The binder covers a surface made of two neighbouring patches: a polar stretch rich in arginine, and a pair of strands joined by a loop carrying valine and prolines. The target is an HxlR family transcriptional regulator from Bacillales, and the binder is a helical miniprotein of 82 residues.

Target sequence: MKKAEKTYNIPVEATLEVIGGKWKTVILCHLTHGPMRTSELKKAMPAITQKMLTQQLRELEEDGVINRIVYNQVPPKVVYELNEFGWTLKPVLDQLCTWGEEYIKKGQAIKK

Starting binder: SEELALRLQERLKNRIIEFFRRLVERLEKNGDDDADAILDRYEDDAGRLMERYDRAIRNGESPEAAYERIRPELDELNAKYQ

Predicted complex (target, then binder):
């Protein structure tokens, strides 16, 4: 466990180090639907820059929740996917999505 | 001639595979922020070249002629990604 040398006040702090920020949870949600090339992730998140996407993927890989898979074939292919540990996040991501749906409904009920 | 077309196709494929391994290794060593985008572009470009070879064979071009036309284009593509 790569975070063993850190101290936390409550465990969700560790969760946010892995999935926190603007993009990491969104990336993980896309990967629950299967492996993706970086160009496919960029298309799914058009506001992210390629530099930011690369950095987010590196951090997720360093944290041990995704793998970068190189298929040495023709045509060659590089994809990212959730690894076994990363898949344990699926129920957490589903609950975040459910909460987000309710939040959106509240926002839509609040007219400008 | 079908055997020759397959053998020359494999030679083109092997050129792509060997270059791709070196490209991945170089980009990972350099830590390039654009590494995956570069690899995705090479995948697309190499795939298009192989489809052009395959199409030429389907359209009846001799394997030797198709290979000698496509091989230099592949070498030029690989040089672009050096």
């Amino acid at each position: 466990m790569k975070k063993a040398e850190k101290t936390y006040n409550i465990p969700v702090e560790a969760t946010l180090e892995v999935i926190g920020g603007k993009w990491k949870t969104v990336i993980l949600c896309h990967l629950t639907h299967g492996p993706m090339r970086t160009s496919e992730l960029k298309k799914a998140m058009p506001a992210i820059t390629q530099k930011m996407l690369t950095q987010q993927l590196r951090e997720l890989e360093e944290d041990g929740v995704i793998n970068r898979i190189v298929y040495n074939q023709v045509p060659p292919k590089v994809v990212y996917e959730l690894n076994e540990f990363g898949w344990t996040l699926k129920p957490v991501l589903d609950q975040l999505c459910t909460w987000g749906e309710e939040y959106i409904k509240k926002g839509q009920a609040i007219k400008k | 001639s079908e055997e020759l077309a397959l053998r020359l196709q494999e030679r083109l494929k092997n050129r792509i595979i060997e270059f791709f391994r070196r490209l991945v290794e170089r980009l990972e060593k350099n830590g390039d922020d654009d590494a995956d985008a570069i690899l995705d572009r090479y995948e697309d470009d190499a795939g298009r070249l192989m489809e052009r070879y395959d199409r030429a064979i389907r359209n009846g071009e001799s394997p030797e002629a198709a290979y000698e036309r496509i091989r230099p284009e592949l070498d030029e593509l690989n040089a672009k990604y050096q």

All structures and shifts in binding described here are computed, with no experimental confirmation.

Q: The starting design is the current lead. How does E43->Y, in helix 2, compare?

A: Predicted binding is about the same, so the edit is set aside. Tyrosine gives up the salt bridge to target R37 but rests against it and P75, keeping contact with P76 and K77. The added packing may offset the lost charge pair and backbone hydrogen bonds lost elsewhere.

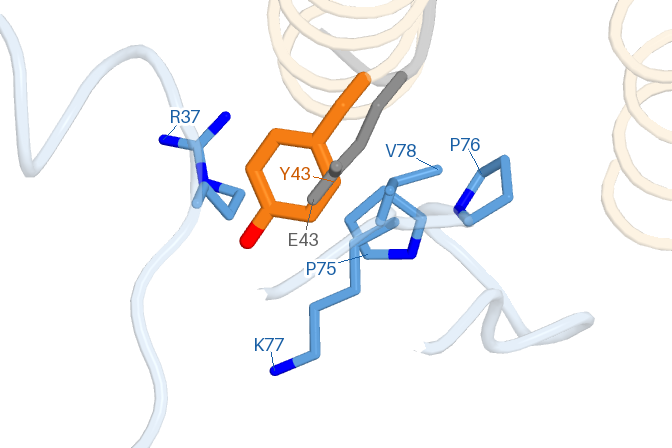
E43->Y, with the old side chain gray, the new one orange, and target R37, P75, P76 and K77 blue. The close-ups each come from a single predicted structure, whose polar contacts are dashed; the text follows the consensus of the predictions, so the two can differ.

Q: What comes of R21->T/E28->D/L39->Y?

A: The calculation disfavors it. In the current lead, binder R21 grazes target N72, E28 pairs with target R68, and L39 lies against target V78. The variant cannot be placed reliably, so its contacts offer no explanation.

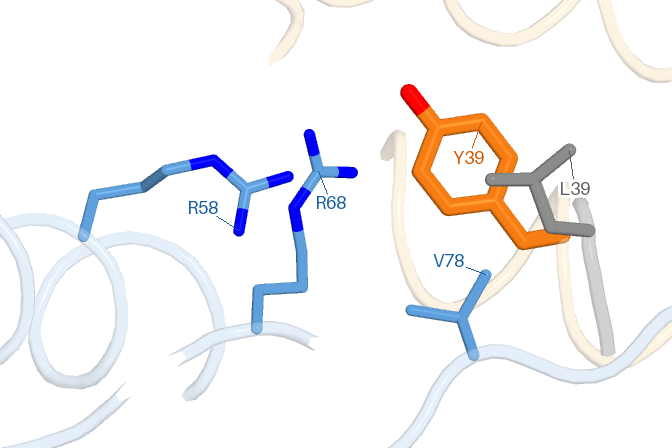
L39->Y beside target R58, R68 and V78.

Q: How does F20->M/V24->A/E43->P fare?

A: It is a poorer predicted binder, with no dependable bound model. Binder F20 and E43 both meet target P76 beforehand, while V24 brushes target V70. Proline may disrupt helix 2, though its effect is not isolated.

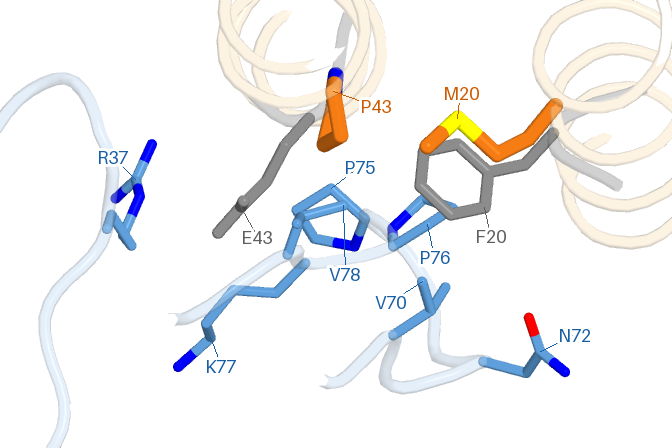
E43->P and F20->M near target R37, V70, P76 and K77.

Q: And I17->S/D33->Y/D44->E?

A: These edits are predicted to diminish binding. They replace a nonpolar contact with target V74 and the aspartates that pair with target R58 and R37. The new arrangement is uncertain, leaving the cause open.

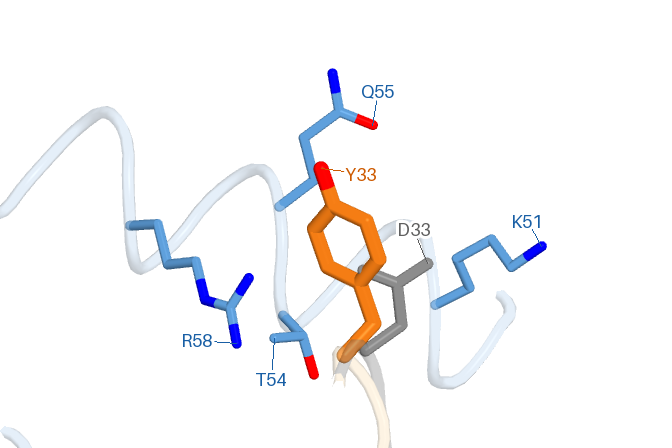
D33->Y with target K51, T54 and R58.

Q: What does I16->L/E28->Q/E43->S do?

A: It is predicted to boost binding greatly and becomes the current lead. In helix 1, L16 and Q28 only skim the target, and the salt bridges from binder positions 28, 40 and 43 disappear. However, S43 hydrogen-bonds to the backbone of target P76, while binder I17, F20 and M50 gain contacts with target N72, K77 and V74, respectively. The small serine may let the target loop settle closer, but the three edits share the credit.

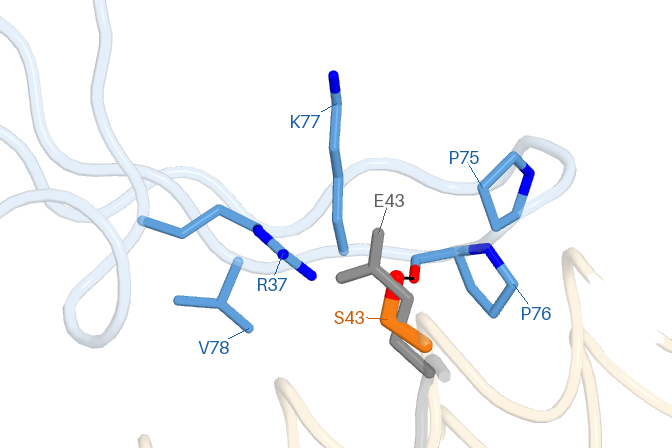
E43->S beside target R37, P76 and K77.

Q: Where does K13->A, in helix 1, leave the design?

A: It is favored by the calculation and carried forward. Alanine touches target V74 as lysine does, while binder I17 loses that contact. The contacts do not explain the gain; shedding positive charge near a basic surface might help.

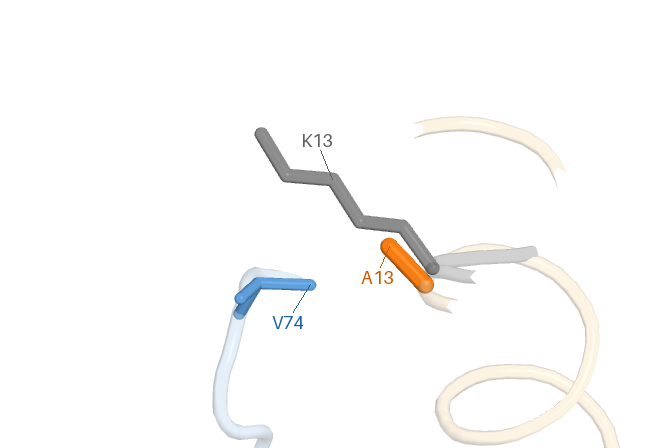
K13->A next to target V74.

Q: How does D40->N, in helix 2, turn out?

A: The variant is a far poorer predicted binder. D40 hydrogen-bonds to the backbone of target T38 and S39 and to the S39 side chain. Asparagine bonds to target R37 and T38 instead, and binder S43 loses contact with target K77. This site probably needs both accepting oxygens of a carboxylate, where an amide offers just one.

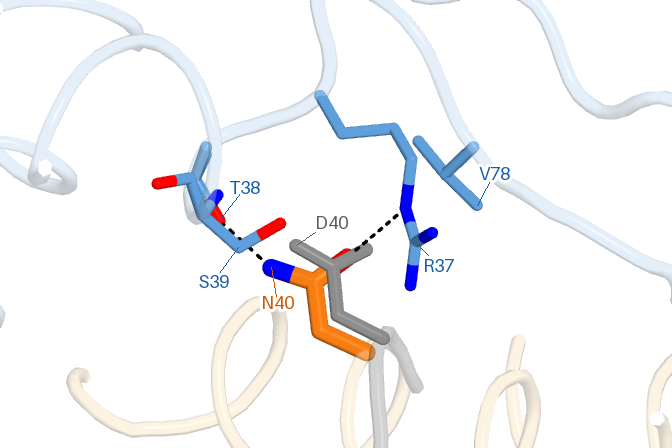
D40->N among target R37, T38 and S39.

Q: What follows from A37->E/G47->A, both in helix 2?

A: The pair is disfavored by the calculation. Binder position 37 still lies against target Q50, and A47 meets target P75 more fully than glycine does. These contacts give no clear reason for the decline.

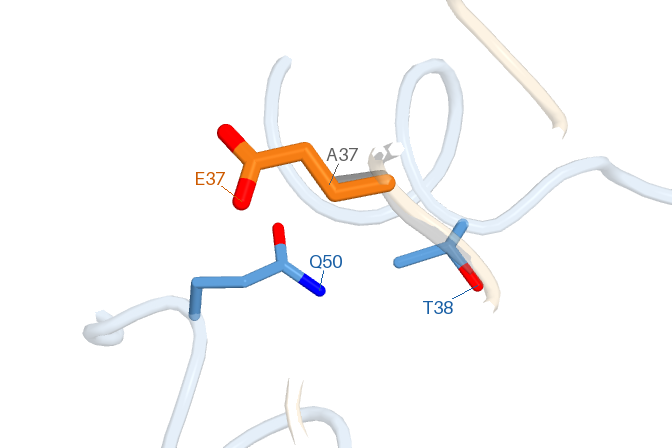
A37->E with target T38 and Q50.

Q: What about D36->S/A37->H?

A: This round is predicted to diminish binding sharply. S36 gains a hydrogen bond to target T54 but loses aspartate's salt bridge to target R68 and hydrogen bond to Y80. H37 adds a bond to target Q50, while binder D40 trades its bond to the target T38 backbone for a salt bridge with R37. Losing the D36 network is a plausible cause, though histidine may contribute.

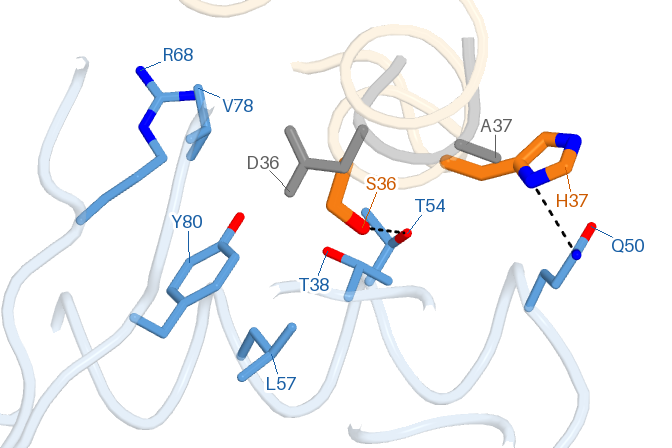
D36->S and A37->H near target Q50, T54, R68 and Y80.

Q: How does Q9->W/Q28->E, in helix 1, compare?

A: It is a better predicted binder and takes over as the current lead. Neither glutamine holds a steady contact, whereas W9 rests on target V74, in place of binder A13, and E28 restores the salt bridge to target R68. The broad nonpolar ring, the charge pair or both could be responsible.

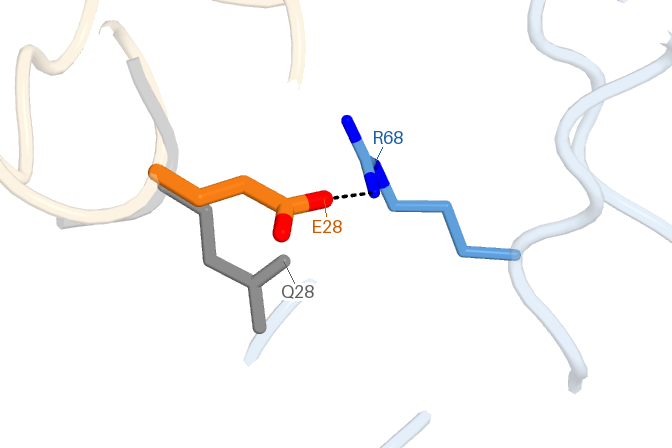
Q28->E beside target R68.

Q: What happens with S43->F/G47->F?

A: The calculation strongly disfavors it. Phenylalanine lacks the hydroxyl with which S43 bonds to target P76, and G47 sits right by target P75. Two large rings may crowd that loop, although no reliable bound structure is available to show it.

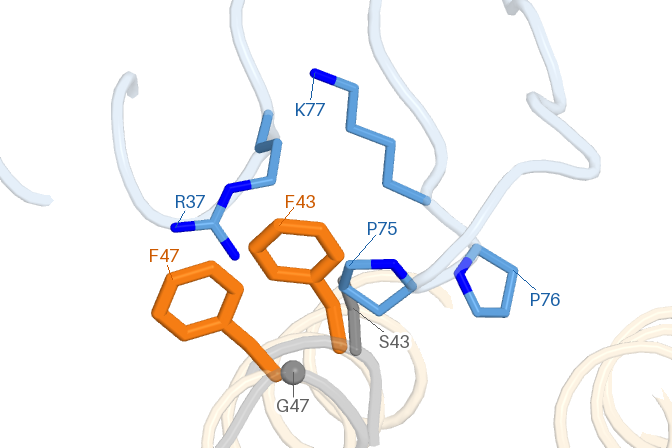
S43->F and G47->F with target R37, P75, P76 and K77.

Q: How does I17->Q/G31->Q/S43->F perform?

A: It is a much poorer predicted binder, with uncertain placement. In the current lead, I17 lies along target N72 and Q73, and the backbone of loop residue G31 bonds to target R58. Sharing S43->F with the previous round makes that edit a suspect, without proving it responsible.

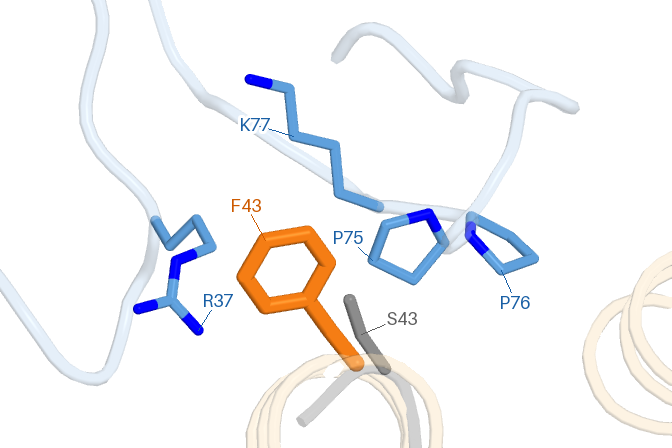
S43->F near target R37, P75, P76 and K77.

Q: What is the effect of Y42->H/M50->Q, in helix 2?

A: The edits are predicted to diminish binding substantially. Binder position 42 loses its light touch on target P76, and position 50 goes from packing against target V74 to merely brushing it and P75. Polar glutamine probably suits this nonpolar patch less well than methionine.

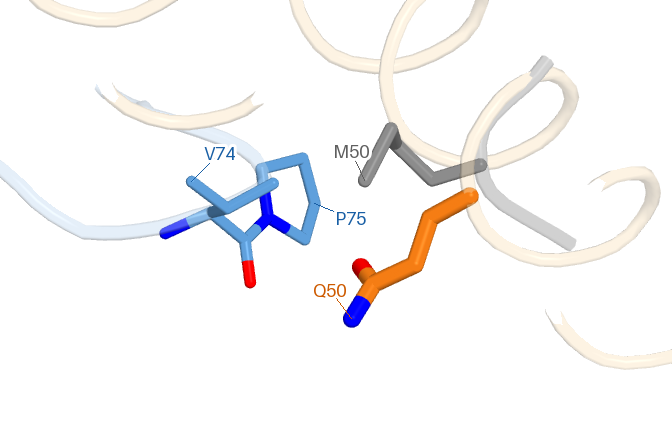
M50->Q beside target V74 and P75.

Q: And L16->S/E28->Y/S43->D?

A: This set is heavily disfavored by the calculation. It replaces the binder's partner for target R68 and two residues that meet target P76. No trustworthy complex emerges, but a charged aspartate cannot donate serine's hydrogen bond, which may be part of the cost.

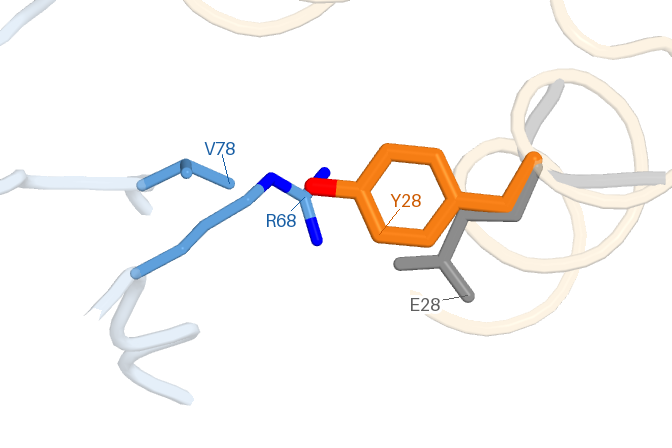
E28->Y, laid onto the earlier design's pose, with target R68 and V78.

Q: Where does I17->L/D32->G/D33->N land?

A: Predicted binding is essentially unchanged, and the current lead stays. L17 adds contacts with target V74 and P76, though binder F20 leaves target V70. In the binder's loop, N33 keeps the backbone bond to target T54 but loses the salt bridge to R58, which gains a bond from the binder's G32 backbone. Gains and losses may cancel.

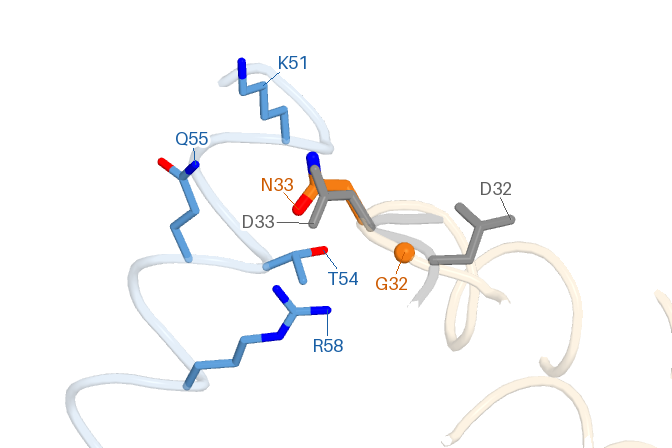
D33->N and D32->G near target K51, T54 and R58.

Q: What results from F20->E/D40->R/D44->R?

A: The variant is a far poorer predicted binder and cannot be positioned with confidence. Glutamate replaces a ring nestled among target V70, P76, K77 and V78, and arginines replace two acids beside target R37. Lost packing and charge repulsion are both plausible causes.

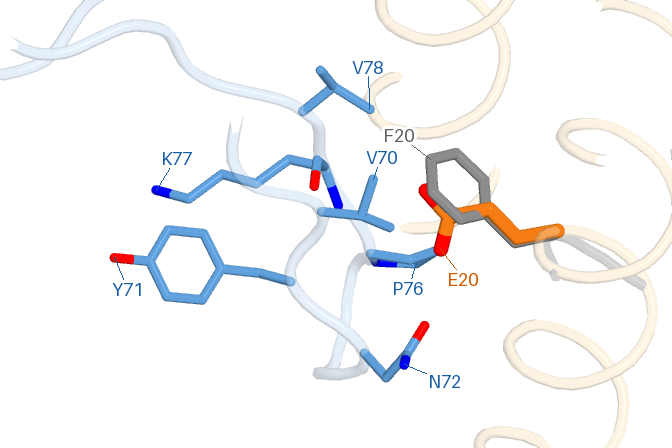
F20->E, laid onto the earlier design's pose, with target V70, P76, K77 and V78.

The best design overall carries Q9->W/K13->A/I16->L/E43->S, with position 28 back at glutamate. It is a far better predicted binder than the start, and its interface is modelled with confidence.

Final binder: SEELALRLWERLANRLIEFFRRLVERLEKNGDDDADAILDRYSDDAGRLMERYDRAIRNGESPEAAYERIRPELDELNAKYQ

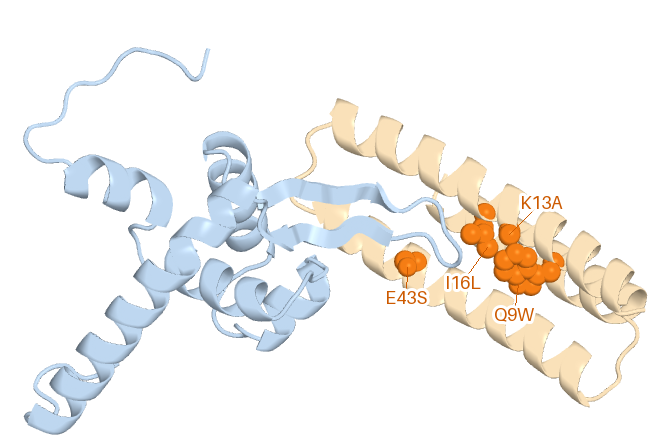
The final complex, with the target pale blue, the binder pale orange, and side chains that differ from the start as orange spheres.

On the target's polar patch, the predictions favor acidic binder residues: D40 at target T38 and S39, D36 at target R68 and Y80, E28 at target R68, and D44 at target R37. The evidence is clearest for D40, where even asparagine is costly. The binder's loop adds backbone bonds to target T54 and R58, and its D33 charge appears replaceable alongside other edits.

Around the target's strands and proline-bearing loop, the predictions favor nonpolar side chains at binder positions 9, 17, 20 and 50, alanine over lysine at 13, and a serine at 43 that bonds to the target backbone. Most of this evidence comes from combined edits, which also argue against crowding positions 43 and 47 together, making 20 or 50 polar, and placing positive charge opposite target R37.